# An antibody on a bacterial cyclophilin-like protein, residue by residue

## The surface under the antibody

The surface our binder covers is a patch of strands flanked by loops, with aromatic rings and charges of both signs close together. It belongs to a cyclophilin-like domain-containing protein from bacteria, and the binder is an antibody Fv, one heavy-chain and one light-chain variable domain. The structures and the shifts in binding described here are a computational model's predictions, not observations.

Target sequence: MHIKFTIDGATVEAVLEDNPTARDFASMLPMTAKFEDFHSTEKISYLSRKLSTEGATADYEANVWDITYYVPWGNLAIFYREYRPSRDLIKLGRITTGREALLRSSSFTATIESVEK

Starting binder, heavy-chain then light-chain: VH: DVQLQESGPSLVKPSQTLSLTCSVTGDSISGHPWSWIRKFPGNRLEYMGYVLSEENYHYNPSLKSRISITRDTSKNQYYLDLNSVTTEDTATYYCANHHFDYWGQGTLVTVSA VL: DIVLTQSPATLSVTPGNSVSLSCRASQSIYQYLHWYQQKSHESPRLLIKYATELESGIPSRFSGSGSGTDFTLSINSVETEDFGMYFCQQFYTVPATFGGGTKLEIK

Predicted starting complex, target first:
Amino acid sequence: MHIKFTIDGATVEAVLEDNPTARDFASMLPMTAKFEDFHSTEKISYLSRKLSTEGATADYEANVWDITYYVPWGNLAIFYREYRPSRDLIKLGRITTGREALLRSSSFTATIESVEK
Amino acid sequence: DVQLQESGPSLVKPSQTLSLTCSVTGDSISGHPWSWIRKFPGNRLEYMGYVLSEENYHYNPSLKSRISITRDTSKNQYYLDLNSVTTEDTATYYCANHHFDYWGQGTLVTVSA
Amino acid sequence: DIVLTQSPATLSVTPGNSVSLSCRASQSIYQYLHWYQQKSHESPRLLIKYATELESGIPSRFSGSGSGTDFTLSINSVETEDFGMYFCQQFYTVPATFGGGTKLEIK
Repeated sequence: MHIKFTIDGATVEAVLEDNPTARDFASMLPMTAKFEDFHSTEKISYLSRKLSTEGATADYEANVWDITYYVPWGNLAIFYREYRPSRDLIKLGRITTGREALLRSSSFTATIESVEK
Repeated sequence: DVQLQESGPSLVKPSQTLSLTCSVTGDSISGHPWSWIRKFPGNRLEYMGYVLSEENYHYNPSLKSRISITRDTSKNQYYLDLNSVTTEDTATYYCANHHFDYWGQGTLVTVSA
Repeated sequence: DIVLTQSPATLSVTPGNSVSLSCRASQSIYQYLHWYQQKSHESPRLLIKYATELESGIPSRFSGSGSGTDFTLSINSVETEDFGMYFCQQFYTVPATFGGGTKLEIK
């Protein structure tokens, strides 16, 4: 499934995984999300509700430009730098294009929506 | 910079509800978790819980159903209610942000007959 | 709940000497550990975040090391303003939990 972020007129494209948690995230779209910088390695956004983790293995080691869900605090985490591994991450998807828009500000608001084919 | 300030009564009788307010300036409380922590006599710290929304919150199981953490975004405040208090709830109560880098000054609440 | 065990409970030191404070977790918390200083009648002051990152405005004589279950706060050349309580905190899981503290006092 393809999604896009709109940030101050710039478009960022991503692809979601085919897993139950990523599908639950997709069911919240379209949405507006506030992101903030965290650890100088990731952009995080707290969701208005927690995602389903039923059937998920929350031991994923994130790669740069992954979109992940951090289970204990219920937040998205988009990694833009290498960091030490962490447990309780579930991969939701990956940023494919427009990555520079995520780095222009320490915090930003994005509109996130499904992309029609 | 973010600033947090606790307010509320300093004395509460057993069996009553302890109610505290955290006033936040320098950031909107919308979209972020906000926490309550308490410090008992003897320097033991206990994380009480956080609130982000009606569908995203957490209460420490040690407090069971006695605790409620709510917010009012129009006032930029969030609140602690602790029901059915006993003398064992005597503590200094702190509010803190989601990164734990900003804490309120703390307010001592004594539970006494 | 994840238990954090701090040792020693009290550490007496002459200013100018160096010390190390220990925090051990009952299970791996990776790097999700903060160190705090708390002086009498004050709120906790964040010193070290994510086990090793020095918080802005904290003197470089403070440092943190470790990951997983064993963590250390080091103070190189203790100054008189450093006396007080030191706490570790994990936030890997909810509820977040704190260690019992180490009191650093003048010898």

Residues are numbered sequentially along each chain, not by an antibody scheme.

On the target, strands supplied K34, E36, F38, Y46 and Y70. Loops added H39, L47 through K50, P72, W73, Y83 and S86 through D88. In the starting model, heavy-chain P33 and L52 lay against Y46, while H98 and H99 hydrogen-bonded to E36. Heavy-chain Y50 reached K50 and W73. On the light-chain side, Y30 sat by S86 and R87, Y50 covered F38 and H39, and V94 met W73.

## Y46, W73 and the R87 loop

The first variant combined heavy-chain P33F/H98V with light-chain Q31E. P33, in CDR-H1, rested against target Y46. H98, in CDR-H3, touched Y46 too and hydrogen-bonded to E36. Light-chain Q31, in CDR-L1, only grazed R84. Introduce P33F/H98V/Q31E and what you get is a large predicted decline in binding, so the starting design remained the incumbent. The model gave no reliable placement for the new side chains. One plausible factor is that valine cannot hydrogen-bond to E36 through its side chain as histidine did, but the three changes were never separated.

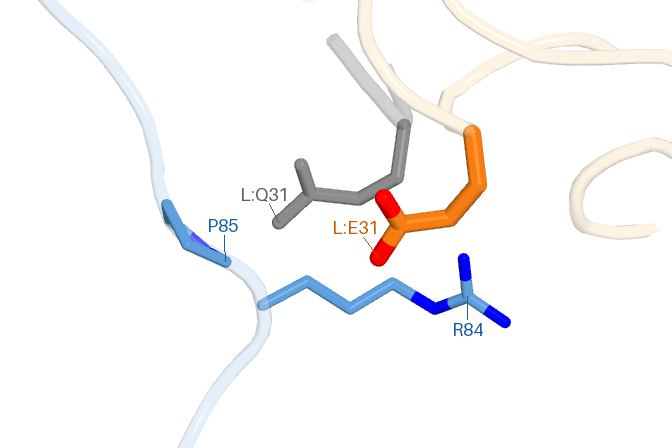
Light-chain Q31E, with the old side chain in gray, the new one in orange and target residues R84 and P85 in blue. The close-ups each come from a single predicted structure, whose polar contacts are dashed; the discussion ignores those that don't recur across predictions.

Next came heavy-chain S30T with light-chain Y92K/V94L. S30, in CDR-H1, brushed K34. Light-chain Y92, in CDR-L3, hydrogen-bonded to Y70 through its backbone and lay against R87, while V94 sat on W73. S30T/Y92K/V94L was evaluated for its effect on binding to the target, and the predicted call is favorable. It became the incumbent. T30 now hydrogen-bonded to K34, L94 stayed on W73, and K92 kept the backbone bond while adding a salt bridge with D88. That pairing of opposite charges probably helped, though the credit belongs to the set.

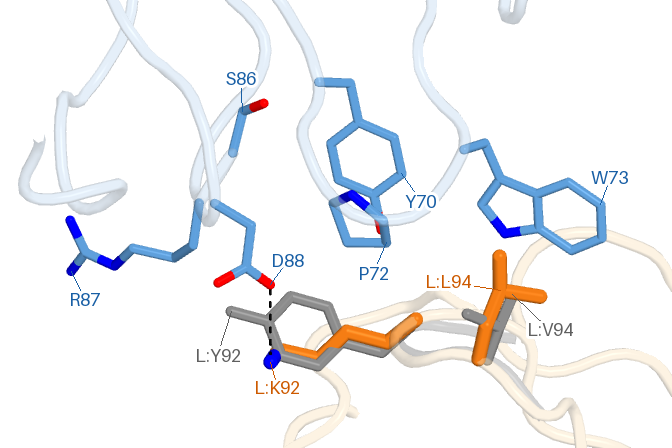
Light-chain Y92K and V94L beside target residues Y70, P72, W73, S86, R87 and D88.

Back to P33, still against Y46: this variant joined heavy-chain P33I to light-chain Y30H. Y30, in CDR-L1, lay against R87. After P33I/Y30H, the binder is predicted to show a large loss in affinity relative to the incumbent, which stayed in place. Again, no new contacts could be read with any trust. Isoleucine is nonpolar like proline, so polarity is not the obvious problem at 33. Its greater bulk might be, as with phenylalanine earlier, but Y30H clouds the comparison.

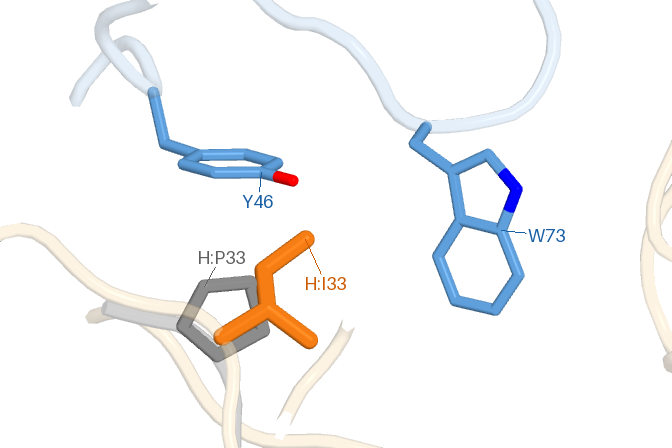
Heavy-chain P33I, shown with target residues Y46 and W73.

## K34, K50 and the light-chain flank

The next variant carried heavy-chain T30G with light-chain Y50R/L94Q. T30 hydrogen-bonded to K34, light-chain Y50 in CDR-L2 covered F38 and H39, and L94 sat on W73. Predicted affinity class for T30G/Y50R/L94Q: compromised, and the incumbent held. R50 actually gained ground, reaching Y83 and forming a salt bridge with E42. Q94 moved to P72, bonding to its backbone. But G30 had no lasting contact, and heavy-chain Y50 lost its hydrogen bond to K50. Glycine has no side chain to offer K34, which may be part of the cost.

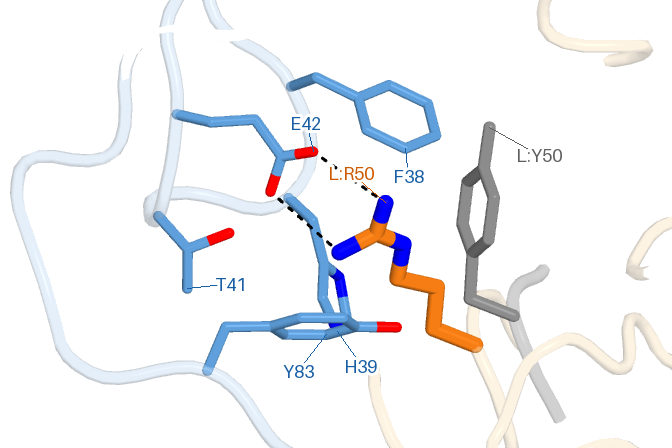
Light-chain Y50R, with target residues F38, H39, T41, E42 and Y83.

Heavy-chain G31N was then paired with light-chain Y32E. G31, in CDR-H1, only skimmed Y46, whereas Y32, in CDR-L1, stacked its bulk against Y70. With G31N/Y32E, the overall complex seems just as tightly bound in the model, and the incumbent was kept. N31 settled on K34, E32 hydrogen-bonded to Y70, and heavy-chain P33 touched W73. Against that, light-chain F91 lost its backbone hydrogen bond to W73. Gains and losses may simply have balanced.

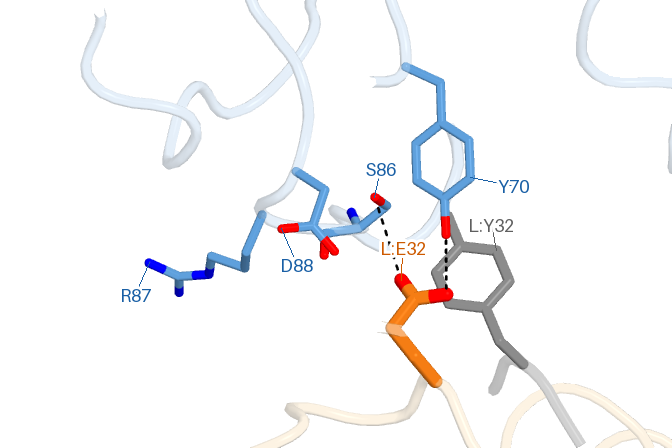
Light-chain Y32E near target residues Y70, S86, R87 and D88.

Here is a change made alone: heavy-chain L52E. L52, in CDR-H2, lay against Y46. For L52E, predicted binding to the target is lower, so L52 stayed. The contact list does not show why: E52 still met Y46, and heavy-chain S53, heavy-chain H98 and light-chain Y30 all picked up contacts. The likely penalty is placing a charge where a nonpolar side chain had met an aromatic ring.

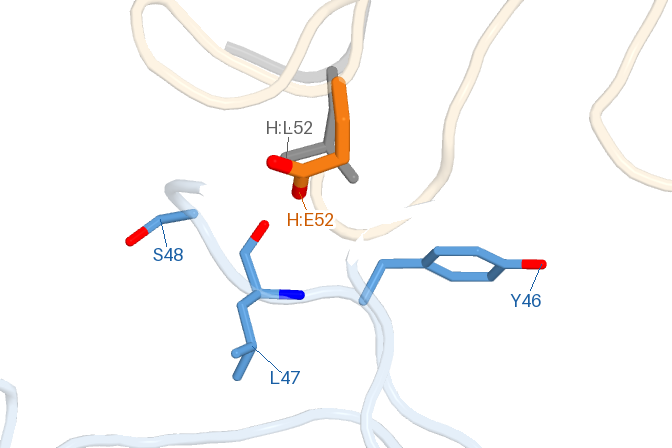
Heavy-chain L52E, with target residues Y46, L47 and S48.

Another variant took heavy-chain T30V/Y50P together with light-chain T93S. T30 bonded to K34. Y50, in CDR-H2, hydrogen-bonded to K50 and lay on W73, while light-chain T93 had no lasting contact. Introduce T30V/Y50P/T93S and what you get is a severe predicted decline in binding. The incumbent survived, and the variant's own contacts were too uncertain to interpret. Proline lacks both tyrosine's ring and its hydroxyl, a reasonable suspect, though T30V also removed a hydroxyl facing K34.

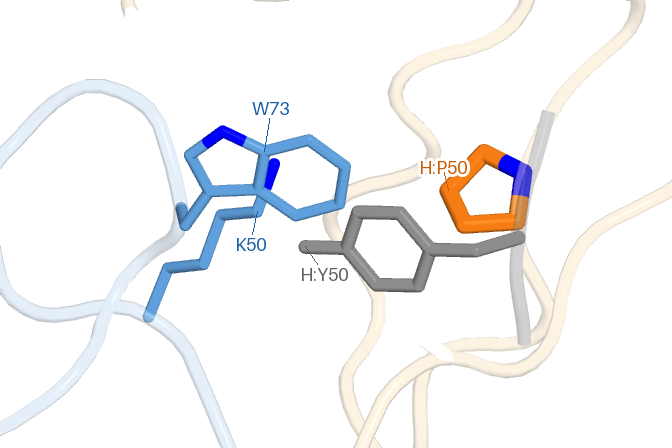
Heavy-chain Y50P, laid onto the earlier design's pose, with target residues K50 and W73.

## W73 and the light-chain loops

Now a single change in CDR-L3, light-chain A96V. A96 had no lasting contact with the target. A96V was evaluated for its effect on binding to the target, and the predicted call is favorable, making it the incumbent. V96 reached W73, Y32 touched F38, and T93 touched P72. This came despite losing heavy-chain Y50's hydrogen bond to K50 and H99's contact with F38. The simplest inference is that valine's larger nonpolar side chain suits the tryptophan better than alanine's.

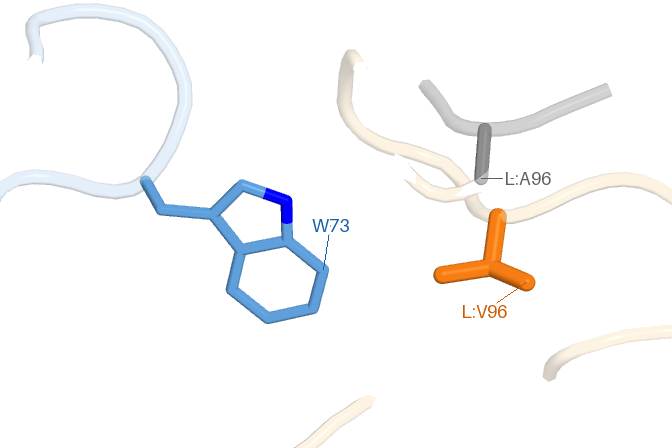
Light-chain A96V beside target residue W73.

Light-chain Y32 was changed again, this time alone and to lysine: Y32K. In the incumbent, Y32 lay against F38. After Y32K, the binder is predicted to show a loss in affinity relative to the incumbent, so the tyrosine stayed. K32 met Y70 and hydrogen-bonded to S86, and heavy-chain H99 regained F38, but T93 let go of P72. Lysine puts a positive charge in the neighborhood of R87, which may explain why it did less well than glutamate had in its own, paired variant.

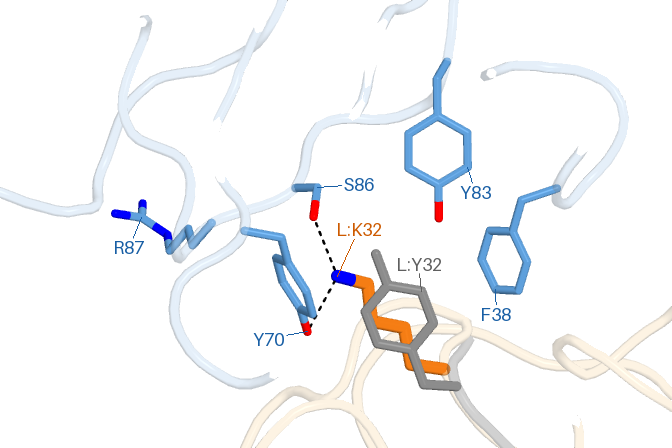
Light-chain Y32K, with target residues F38, Y70, Y83, S86 and R87.

Light-chain Y30K/F91I followed. Y30 lay against R87, and F91, in CDR-L3, gave a backbone hydrogen bond to W73. Predicted affinity class for Y30K/F91I: compromised, leaving the incumbent unchanged. On paper, much looked good. K30 formed a salt bridge with D88, I91 kept the backbone bond, and heavy-chain Y50, N56 and H99 gained contacts with K50, R49 and F38. Y32, however, lost F38. Two aromatic side chains had gone, and that may have outweighed the new charge pair.

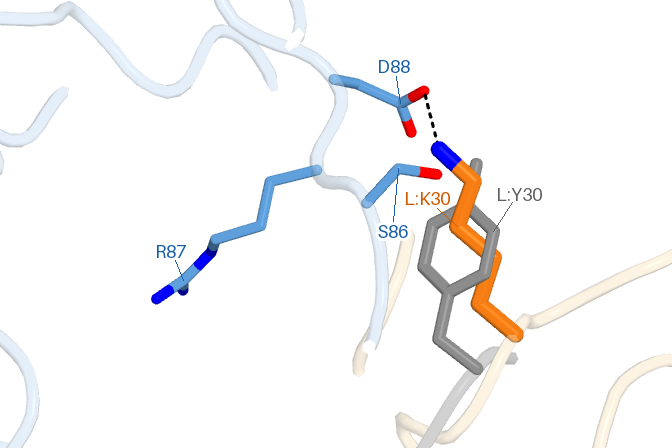
Light-chain Y30K, with target residues S86, R87 and D88.

Next, light-chain Q31D alone. By this stage Q31 hydrogen-bonded to Y83 and rested on R84. With Q31D, the overall complex seems more tightly bound in the model, and D31 was carried forward. It hydrogen-bonded to both H39 and Y83, while Y30 gained a hydrogen bond to D88 and Y32 met Y83. Light-chain E53 gave up its contacts with H39. Aspartate's charged group is a strong hydrogen-bonding partner, which fits those two neighbors.

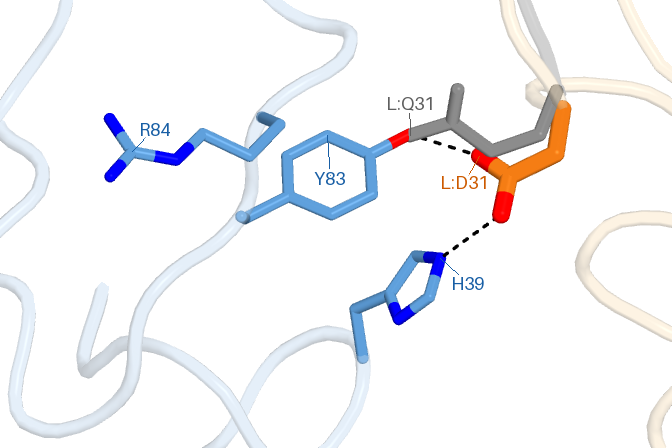
Light-chain Q31D near target residues H39, Y83 and R84.

## E36, Y46 and the lysines around them

Heavy-chain H99K arrived with light-chain Y50S. H99, in CDR-H3, hydrogen-bonded to E36 and lay against it, and light-chain Y50 covered F38 and H39. For H99K/Y50S, predicted binding to the target is higher, and the pair became the incumbent. K99 formed a salt bridge with E36, whereas S50 only skimmed F38 and H39. Opposite charges make K99 the likelier contributor, but the changes were not tested apart.

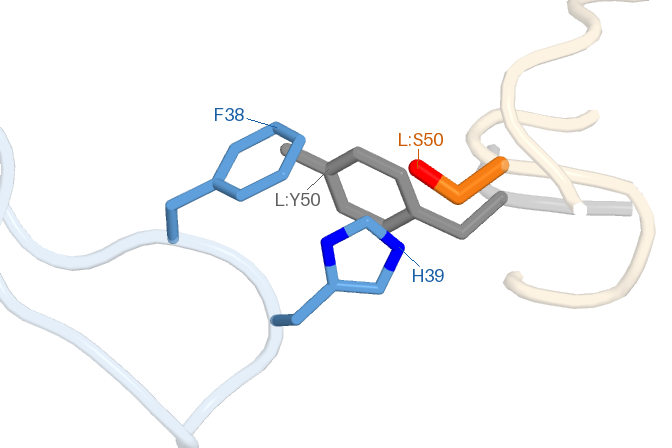
Light-chain Y50S, with target residues F38 and H39.

Then heavy-chain H32L with light-chain L94F. H32, in CDR-H1, made light contact with K34, E36 and Y46, and L94 sat on W73. Introduce H32L/L94F and what you get is a steep predicted decline in binding, and the incumbent remained. L32 settled on Y46 and F94 stayed on W73, yet T30 lost its hydrogen bonds to K34 and light-chain Y30 lost D88. Swapping a polar side chain for a nonpolar one beside two charged residues may have hurt; F94's part is unknown.

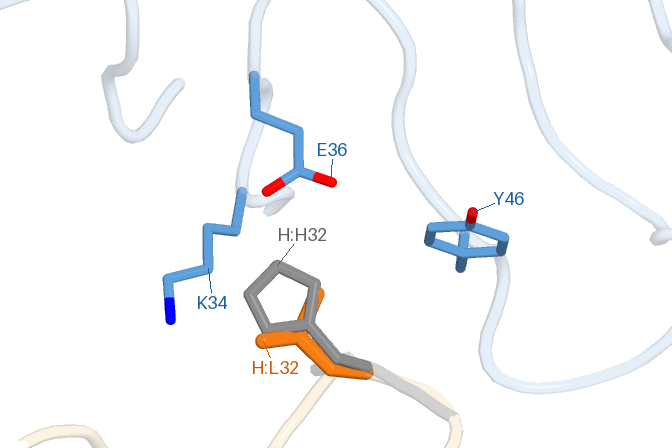
Heavy-chain H32L, with target residues K34, E36 and Y46.

Heavy-chain S28D/N56G put two changes on one chain. S28, in CDR-H1, just reached K34. N56, in CDR-H2, hydrogen-bonded to the backbone of L47 and lay against K50. S28D/N56G was evaluated for its effect on binding to the target, and the predicted call is strongly unfavorable; the incumbent stood. D28 did form a salt bridge with K34. But G56 merely grazed S48, and contacts from heavy-chain Y50 to K50, E55 to R49 and light-chain Y30 to D88 disappeared. Glycine's missing side chain is the plainest suspect.

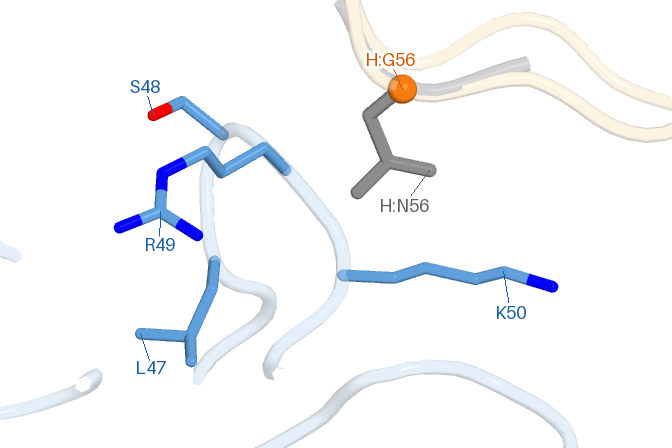
Heavy-chain N56G, with target residues L47, S48, R49 and K50.

Heavy-chain L52V returned to the residue against Y46, alone this time. After L52V, the binder is predicted to show parity in affinity with the incumbent, which was retained. V52 still met Y46; H32 gained E36 while H98 lost its packing against E36 and Y46. Both side chains are nonpolar, which probably explains the small effect.

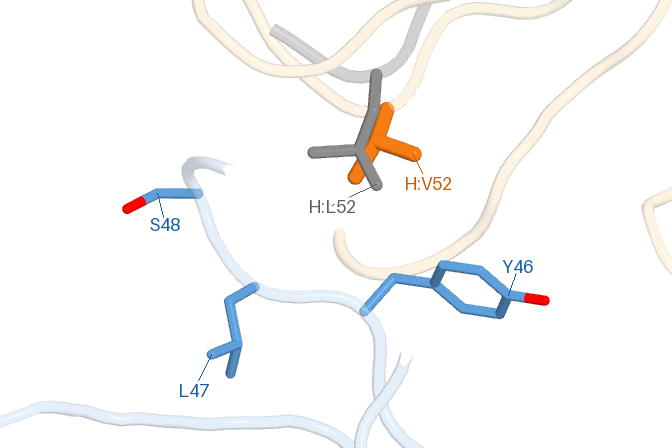
Heavy-chain L52V, with target residues Y46, L47 and S48.

That leaves the H99K/Y50S variant as the overall best, predicted to bind far more tightly than the start. It carries heavy-chain S30T and H99K, with light-chain Q31D, Y50S, Y92K, V94L and A96V.

Final binder, heavy-chain then light-chain: VH: DVQLQESGPSLVKPSQTLSLTCSVTGDSITGHPWSWIRKFPGNRLEYMGYVLSEENYHYNPSLKSRISITRDTSKNQYYLDLNSVTTEDTATYYCANHKFDYWGQGTLVTVSA VL: DIVLTQSPATLSVTPGNSVSLSCRASQSIYDYLHWYQQKSHESPRLLIKSATELESGIPSRFSGSGSGTDFTLSINSVETEDFGMYFCQQFKTLPVTFGGGTKLEIK

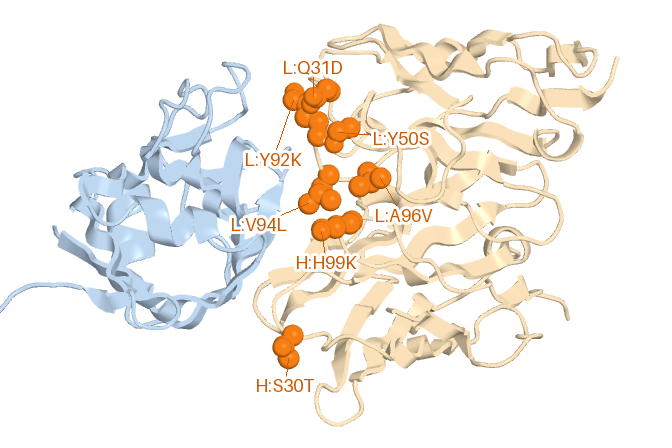
The whole final complex, with the target pale blue, the binder pale orange and the side chains that differ from the start shown as orange spheres.

## What this target wants from a binder

The predictions speak most clearly where a change stood alone. Against Y46, heavy-chain 52 favors a nonpolar side chain: leucine and valine were equivalent, and glutamate was worse. Near W73, light-chain 96 favors valine over alanine. By H39 and Y83, light-chain 31 favors aspartate over glutamine; glutamate appeared only in a poor combination, so it remains unjudged. Light-chain 32 favors tyrosine over lysine, while glutamate was tolerated alongside another change.

Other lessons are softer, because changes came together. The predictions favor keeping proline at heavy-chain 33, tyrosine at 50, asparagine at 56 and histidine at 32 and 98. Threonine at heavy-chain 30 suits K34, and lysine at 99 suits E36. On the light chain, tyrosine at 30 and phenylalanine at 91 look worth keeping, lysine at 92 can pair with D88, and leucine at 94 fared better than glutamine or phenylalanine. Position 50 accepted serine, so a large side chain there seems unnecessary.

What to avoid is a charge against Y46 at heavy-chain 52, a lysine at light-chain 32, and trust in any single new salt bridge. Several variants gained one and were still predicted to bind less well, because the rest of the interface matters too.